Fitting a nanobody to a Streptomyces recombinase family protein

An exposed protein strand poses a particular chemical problem: its backbone offers hydrogen bonds only to a well-aligned partner, whose side chains must also fit among charged, polar and oily neighbours. Here such a site, bordered by helices, belongs to a recombinase family protein from Streptomyces, and the binder is a nanobody. All structures and binding effects come from computer modelling rather than measurement.

Target sequence: MLYACHELGDPVATLRLLRTRALDRGWVVHAELYDLCPLAARSTQRPQWQLVMKLLTQGDAQAVLVLKEAQIELERRHQLEVRRRLEVVGATAHFLLEPRRSRREVLRRGGG

Starting nanobody: QVQLVESGGGLVQAGGSLRLSCAASGITVSDYTMAWYRQDPGKQRALVARISTSGVIEYDDSVKGRFTISRDNAKNTVHLQMNSLKPEDTAVYYCNAQSQKRSAIYWGQGTQVTVSS

Computed backbone of the complex, before any changes:
Amino acid sequence: MLYACHELGDPVATLRLLRTRALDRGWVVHAELYDLCPLAARSTQRPQWQLVMKLLTQGDAQAVLVLKEAQIELERRHQLEVRRRLEVVGATAHFLLEPRRSRREVLRRGGG
Amino acid sequence: QVQLVESGGGLVQAGGSLRLSCAASGITVSDYTMAWYRQDPGKQRALVARISTSGVIEYDDSVKGRFTISRDNAKNTVHLQMNSLKPEDTAVYYCNAQSQKRSAIYWGQGTQVTVSS
């Protein structure tokens, strides 16, 4: 399934991009949900994110694709809590624009 | 809980007809803008026909006069009557339900339509 959060603008455009990328990964896209609220709003207070969690818990979907982790929660501690909750129900979140370290960052750290 | 199940796809010769059906559960089709989309490999899904909650109907220019969308509220189904089919109509067709009020978009699994020359 797909999820987006926008205070202003067009969540349909974001969902279209996510849909294209999900289909490229071989996903069957069942549902696309969005909240029209500030990113600072806690995920526990977002009606459509609560529906995402309900659908994942019930097994109606196995994974959710989101643009980036900040679309769900801004603070790292809250992002980790969401990841833990997803693990408990056996679901995964995937991020199109993952906040992964760059190749230069990885080489510096590993260079290590 | 929401399911959209397409049926009625298949292989047909050019000039023939097919009737696609979309059976909905977990939603009431009269509360959603219902639509049919088509998917070509490597492309975004493209709108074919749409019927709003108020009954306003829109068609892609390429299917006007050949395809008819309808909604059966008693059976909670949506149909696409496809007449005068052409090889270029070959695609996977998806049922779609969208509600801005509910901030949700639902998709069916798709049904293959193949039109042979």
């Amino acid at each position: 399934m797909l999820y987006a959060c926008h205070e202003l603008g067009d969540p349909v455009a974001t969902l279209r991009l996510l849909r294209t990328r999900a289909l490229d990964r071989g996903w069957v896209v069942h549902a696309e949900l969005y909240d029209l609220c500030p990113l600072a709003a806690r995920s526990t207070q977002r009606p459509q994110w609560q529906l995402v969690m309900k659908l994942l818990t019930q097994g109606d979907a196995q994974a959710v694709l989101v643009l980036k982790e900040a679309q769900i929660e801004l603070e790292r501690r809250h992002q980790l809590e969401v990841r833990r909750r997803l693990e408990v129900v056996g679901a995964t979140a995937h991020f199109l624009l993952e906040p992964r370290r760059s190749r230069r960052e990885v080489l510096r750290r590993g260079g290590g | 809980q929401v399911q959209l199940v397409e049926s009625g796809g298949g292989l047909v010769q050019a000039g023939g007809s097919l009737r696609l059906s979309c059976a909905a559960s977990g939603i009431t089709v009269s509360d959603y803008t219902m639509a049919w989309y088509r998917q070509d490999p490597g492309k975004q899904r493209a709108l074919v026909a749409r019927i709003s909650t108020s009954g306003v109907i829109e068609y892609d220019d390429s299917v006007k006069g050949r395809f008819t969308i309808s909604r059966d509220n008693a059976k909670n189904t949506v149909h696409l009557q496809m007449n005068s089919l052409k090889p270029e109509d070959t695609a996977v067709y998806y049922c779609n339900a969208q509600s801005q009020k509910r901030s949700a978009i639902y998709w069916g699994q798709g049904t293959q339509v193949t039109v042979s020359s």

Numbering runs sequentially along each chain and follows no antibody scheme. The nanobody's CDR3 loop initially lies along a target strand, with S103 and I105 forming backbone hydrogen bonds to target Y34 and E32. Framework W107 extends this pairing to target H30 and rests against target R19, V29 and E32. Every mutation is in the nanobody's CDR3, and each candidate is built from and compared with the template, the best design so far.

Does S99F with S103A confer improved recognition of the target?

Prediction: No, recognition worsens sharply. In the template, S99 grazes target Y34, while S103 lies against target Y34 and Q48 and hydrogen-bonds to both through its backbone. The candidate has no reliable pose. Added bulk at 99 or the lost hydroxyl at 103 could be responsible.

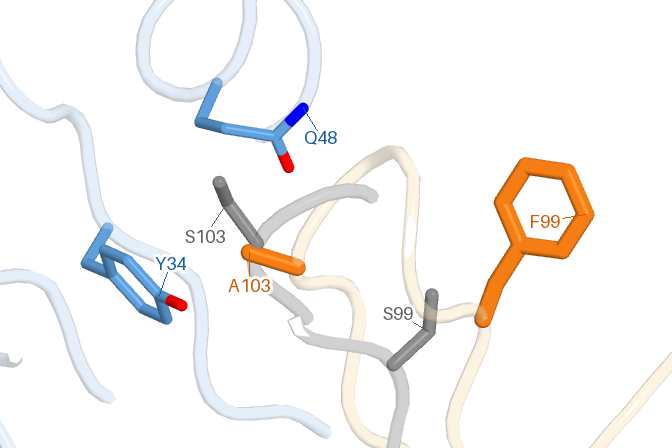
S99F and S103A with target Y34 and Q48; close-ups show old side chains in gray, new ones in orange and target residues in blue. Throughout, dashed lines are the polar contacts of just the one model drawn; the text follows the consensus of the predictions, so the two can differ.

Would A104M disrupt binding to the target?

Prediction: Yes, binding is severely disrupted. A104 only brushes target E32, L33, Y34 and Q48, and with methionine the model cannot place the nanobody confidently. Light contact need not mean spare room: between two backbone-paired residues, a long side chain may push the chains apart.

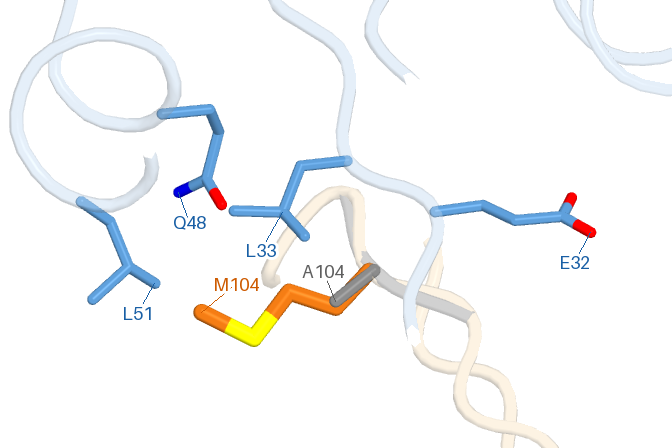
A104M with target E32, L33, Q48 and L51.

Is the R102F and I105K variant predicted to improve on the template?

Prediction: No, it is a large step backward. R102 bonds to target Q48 through its backbone, and I105 both pairs with and leans on target E32. Lysine might seem a natural partner for that glutamate, but no dependable pose emerges. Either mutation could be the cause.

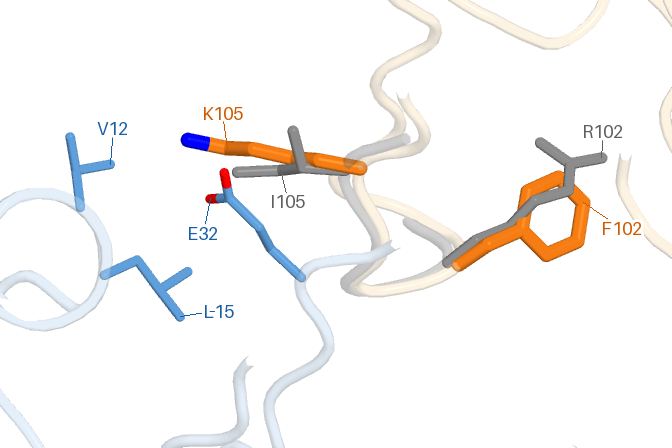
R102F and I105K with target V12, L15 and E32.

Does I105A with Y106K improve recognition of the target?

Prediction: No, recognition is much poorer. I105 rests on target E32 and Y106 on target A31, whereas the candidate's placement is uncertain. Shortening one side chain and swapping the other's ring for a charged chain plausibly removes nonpolar support around the paired backbone.

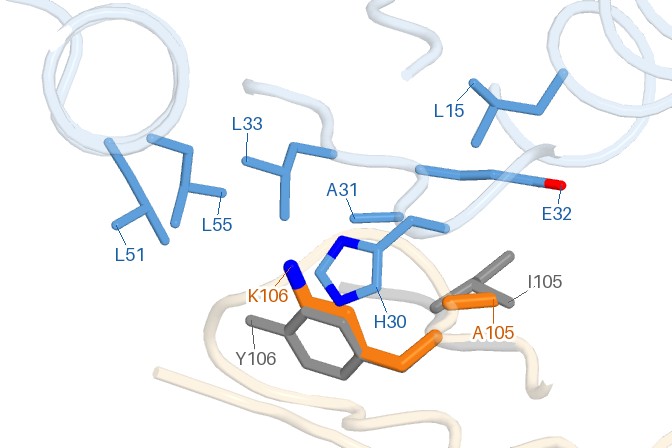
I105A and Y106K laid onto the template's pose, with target L15, H30, A31, E32, L33, L51 and L55.

Would I105N disrupt binding to the target?

Prediction: Yes, severely. The template's backbone bond and packing with target E32 give way to an unresolved pose. Asparagine is not far from isoleucine in size, but it is polar and less suited to an extended strand, so this position probably depends on oiliness, strand preference or both.

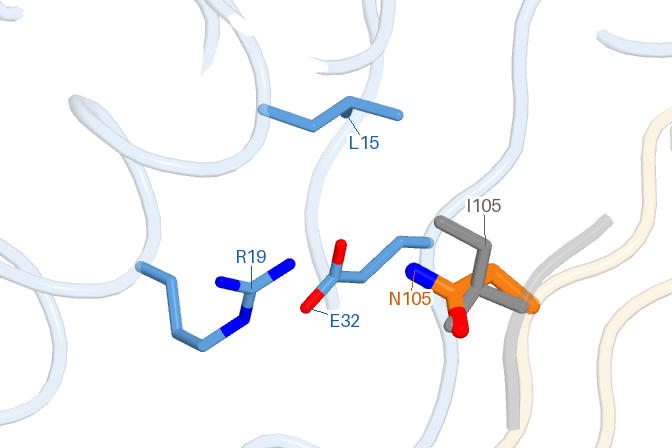
I105N laid onto the template's pose, with target L15, R19 and E32.

Is the A104K variant expected to be an improvement?

Prediction: No, it is far worse. Alanine's faint contacts include acidic target E32, yet lysine yields no trustworthy pose. Since uncharged methionine fares similarly, side-chain length is a likelier problem than charge.

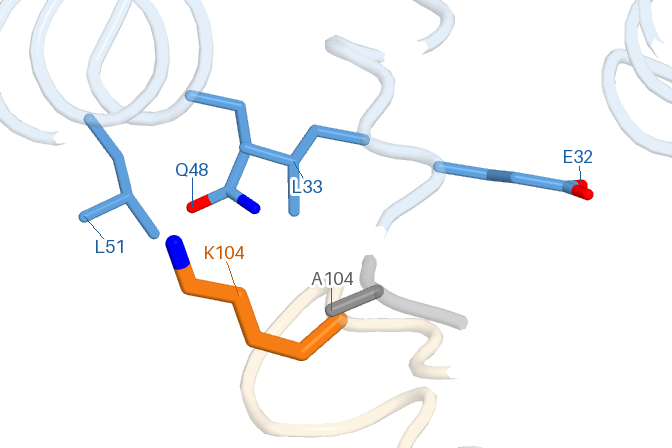
A104K laid onto the template's pose, with target E32, L33, Q48 and L51.

Does R102Y confer improved recognition of the target?

Prediction: Yes, recognition improves. Arginine and tyrosine make the same backbone hydrogen bond to target Q48, so the contacts do not explain the gain. Replacing a flexible, charged side chain with a ring might influence the loop's shape. R102Y joins the template.

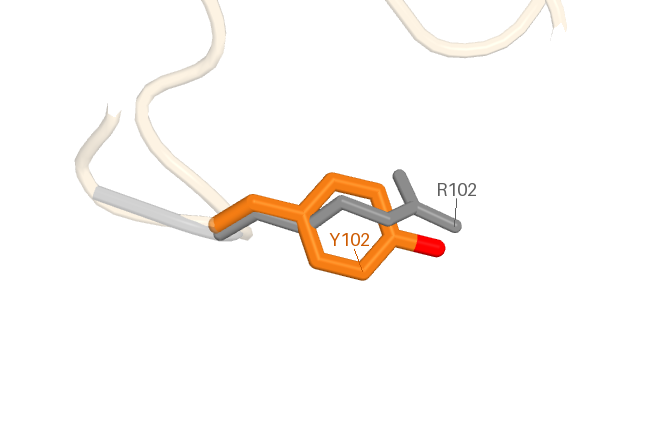
R102Y, with no target residue close enough to be drawn.

Would S99E disrupt binding to the target?

Prediction: Yes, binding suffers greatly. S99 has only a glancing contact with target Y34, but glutamate leaves the pose in doubt. So little contact hardly explains the loss; the small serine may instead help the loop fold into position.

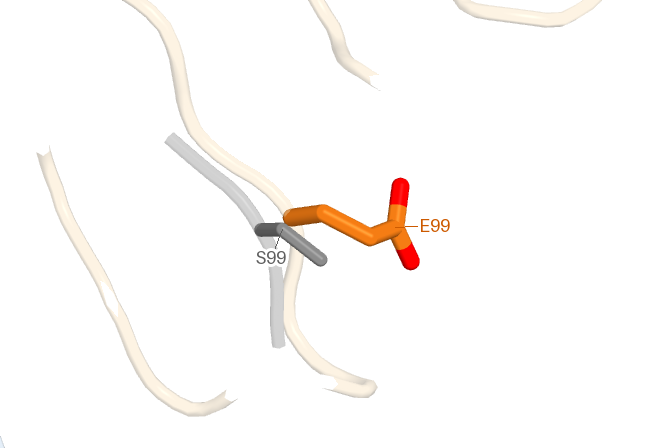
S99E, with no target residue close enough to be drawn.

Does the model put the Y102M and I105V variant ahead of the template?

Prediction: No, it falls far behind. M102 keeps the backbone bond to target Q48, and V105 keeps the pairing and packing with target E32. In the framework, Q44 gains contact with target R16 while R45 loses target L23, suggesting a shift in how the nanobody sits. Losing the ring or trimming the isoleucine could each contribute.

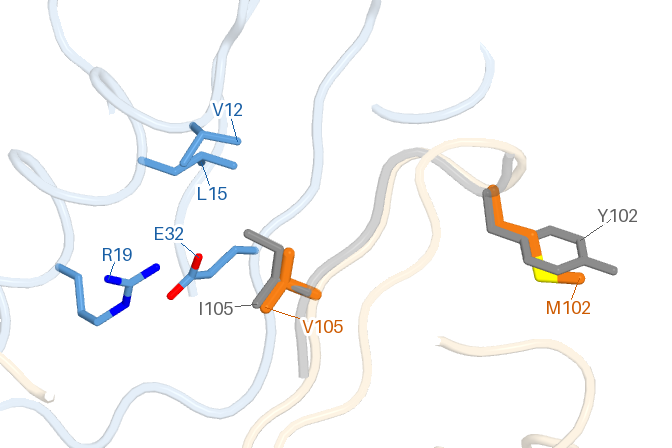
Y102M and I105V with target V12, L15, R19 and E32.

Does S103T with Y106H improve recognition of the target?

Prediction: No, recognition drops steeply. In the template, S103 engages target Y34 and Q48, and Y106 covers target A31; the candidate has no convincing pose. Threonine adds a branch beside the paired backbone, and histidine offers a smaller, more polar ring. Either might fit poorly.

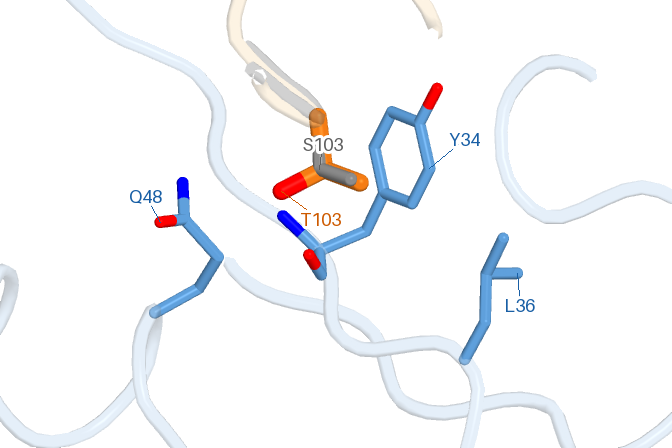
S103T laid onto the template's pose, with target Y34, L36 and Q48.

Would S103I with Y106T disrupt binding to the target?

Prediction: Yes, binding is heavily disrupted. Without a reliable pose, the former contacts with target Y34, Q48 and A31 cannot be traced. This pairing again branches position 103 near the backbone and shrinks position 106, so the two effects remain entangled.

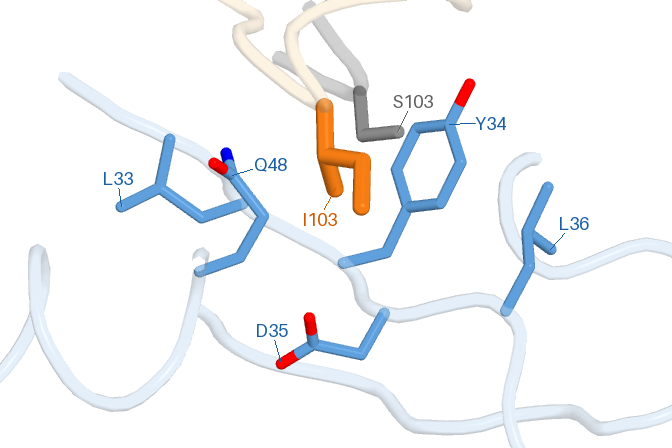
S103I laid onto the template's pose, with target L33, Y34, D35, L36 and Q48.

Is the S103M variant predicted to improve on the template?

Prediction: Yes, it is an improvement. Methionine preserves serine's backbone bonds and packing with target Y34 and Q48, and also reaches target L36. Its flexible, nonpolar chain probably helps by covering that leucine, and serine's hydroxyl appears dispensable. S103M is carried forward alongside R102Y.

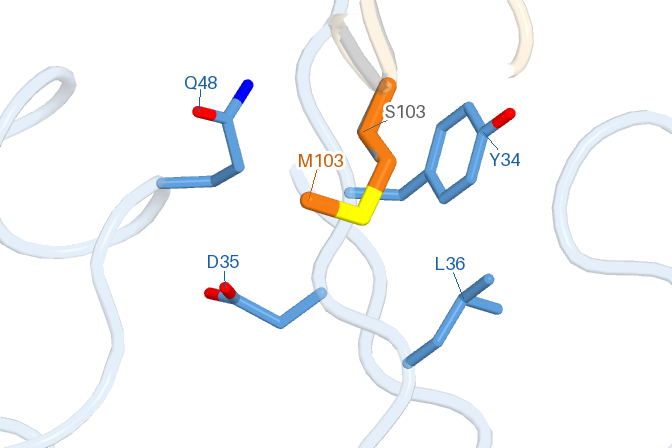
S103M with target Y34, D35, L36 and Q48.

Does S99K confer improved recognition of the target?

Prediction: No, recognition worsens markedly. Serine just skims target Y34, and with lysine the model finds no secure placement. Both charges have now proved costly here, which points to size or loop geometry rather than a preference for one charge.

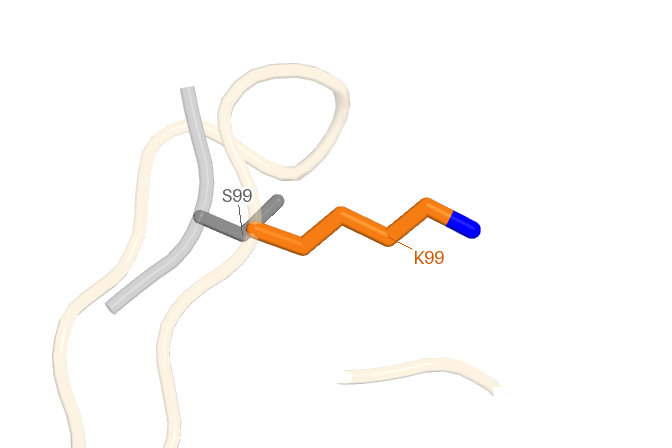
S99K, with no target residue close enough to be drawn.

Would M103K with A104H disrupt binding to the target?

Prediction: Yes, severely. M103 lies against target Y34, L36 and Q48, with A104 lightly touching the strand beside it, but the candidate's pose is indeterminate. Lysine would bring charge to an oily contact, while histidine enlarges a position already sensitive to bulk. Their shares of the loss are unknown.

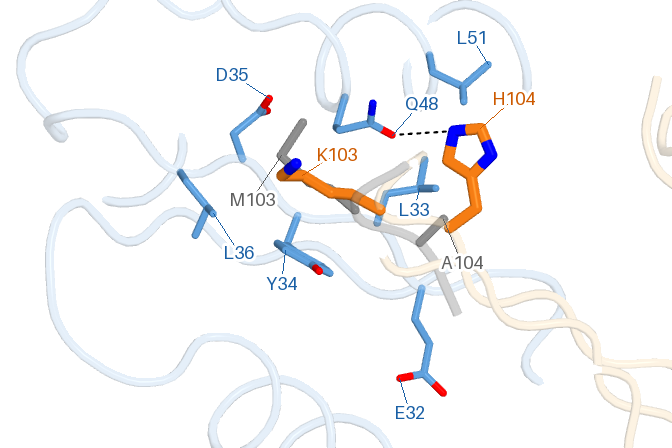
M103K and A104H with target E32, L33, Y34, D35, L36, Q48 and L51.

Is the Y102W and Y106I variant expected to surpass the template?

Prediction: No, it is a major step backward. W102 retains the backbone bond to target Q48 and I106 still meets target A31, but framework Q1 loses its packing against target D60. Isoleucine may be a poor substitute for a broad ring, although tryptophan at 102 could also be responsible.

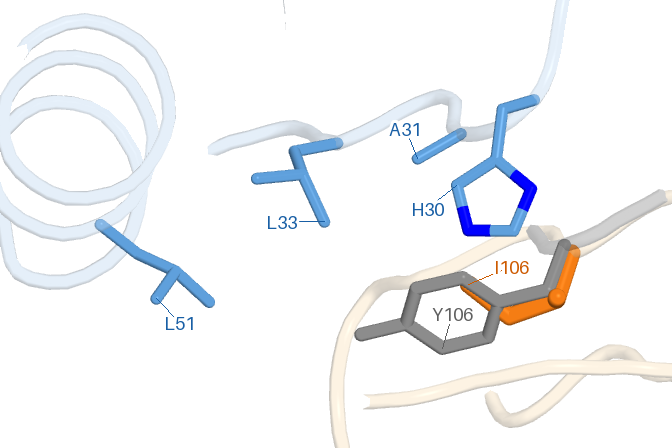
Y106I with target H30, A31, L33 and L51.

Does Q100E with Y106W improve recognition of the target?

Prediction: Yes, recognition improves. Position 100 merely grazes target Y34 before and after. W106 keeps the contact with target A31 and extends to L55 on a target helix. In the framework, Q1 gains a hydrogen bond to target D60, and W107 gains packing against target H30. The larger ring covering more nonpolar surface is a plausible explanation, but neither mutation is tested alone. Both enter the template.

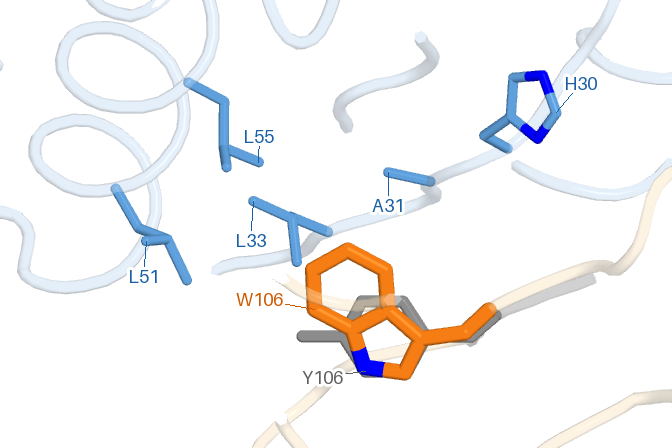
Y106W with target H30, A31, L33, L51 and L55.

Would M103L disrupt binding to the target?

Prediction: No, binding looks essentially undisturbed. Leucine reproduces methionine's backbone bonds and its packing against target Y34, L36 and Q48, though framework Q44 loses a hydrogen bond to target T20. Nonpolar reach seems to matter more than sulfur. With no clear gain, the template keeps methionine.

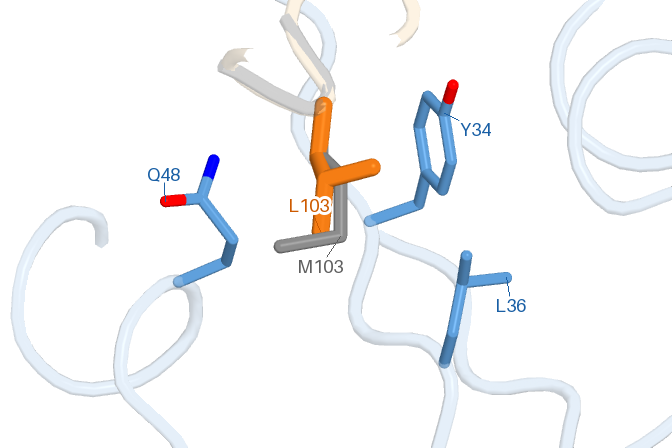
M103L with target Y34, L36 and Q48.

Is the Y102S variant predicted to be an improvement?

Prediction: No, it is much worse. Serine keeps the backbone bond to target Q48, while framework Q1 loses its hydrogen bond to target D60. The local contacts do not account for this; tyrosine may act indirectly, by supporting the loop or the nanobody's orientation. Y102 stays.

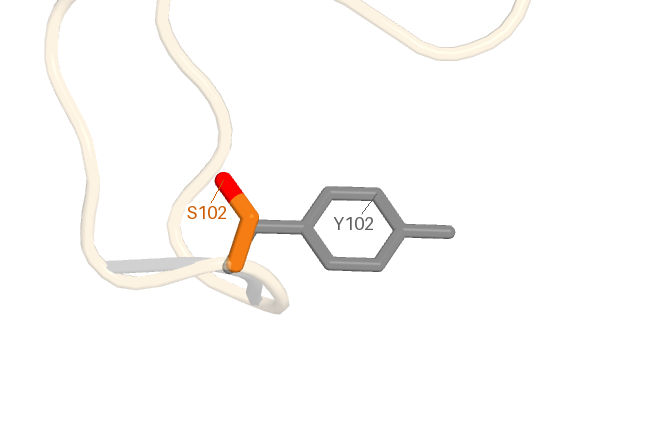
Y102S, with no target residue close enough to be drawn.

The best design overall carries Q100E, R102Y, S103M and Y106W. It is predicted to bind far better than the starting nanobody, with a confidently modelled interface.

Final nanobody: QVQLVESGGGLVQAGGSLRLSCAASGITVSDYTMAWYRQDPGKQRALVARISTSGVIEYDDSVKGRFTISRDNAKNTVHLQMNSLKPEDTAVYYCNAQSEKYMAIWWGQGTQVTVSS

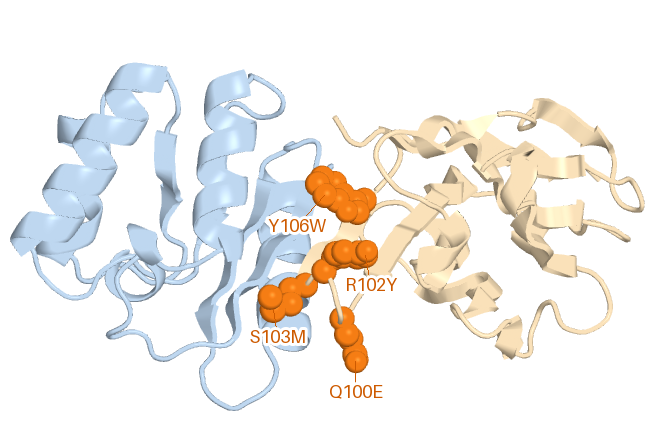
The final complex, with the target pale blue, the nanobody pale orange and side chains that differ from the start as orange spheres.

For this target, the predictions favor a binder whose positions 103, 105 and 107 pair backbone to backbone with target Y34, E32 and H30. Methionine or leucine at 103 supplies nonpolar reach to target L36, and isoleucine at 105 rests against target E32. Tryptophan at 106 spans target A31 and L55, though its support comes only in combination with E100. Tyrosine is preferred at 102 despite bonding to target Q48 only through its backbone. The framework completes the modelled interface, with W107 against target R19, V29, H30 and E32, Q1 at target D60, Q44 at target T20 and R45 at target L23.

The predictions also favor keeping S99 and A104 small. They argue against long or charged replacements there, asparagine at 105, and serine or arginine at 102. Smaller residues at 106 look risky too, although each is tested alongside another mutation.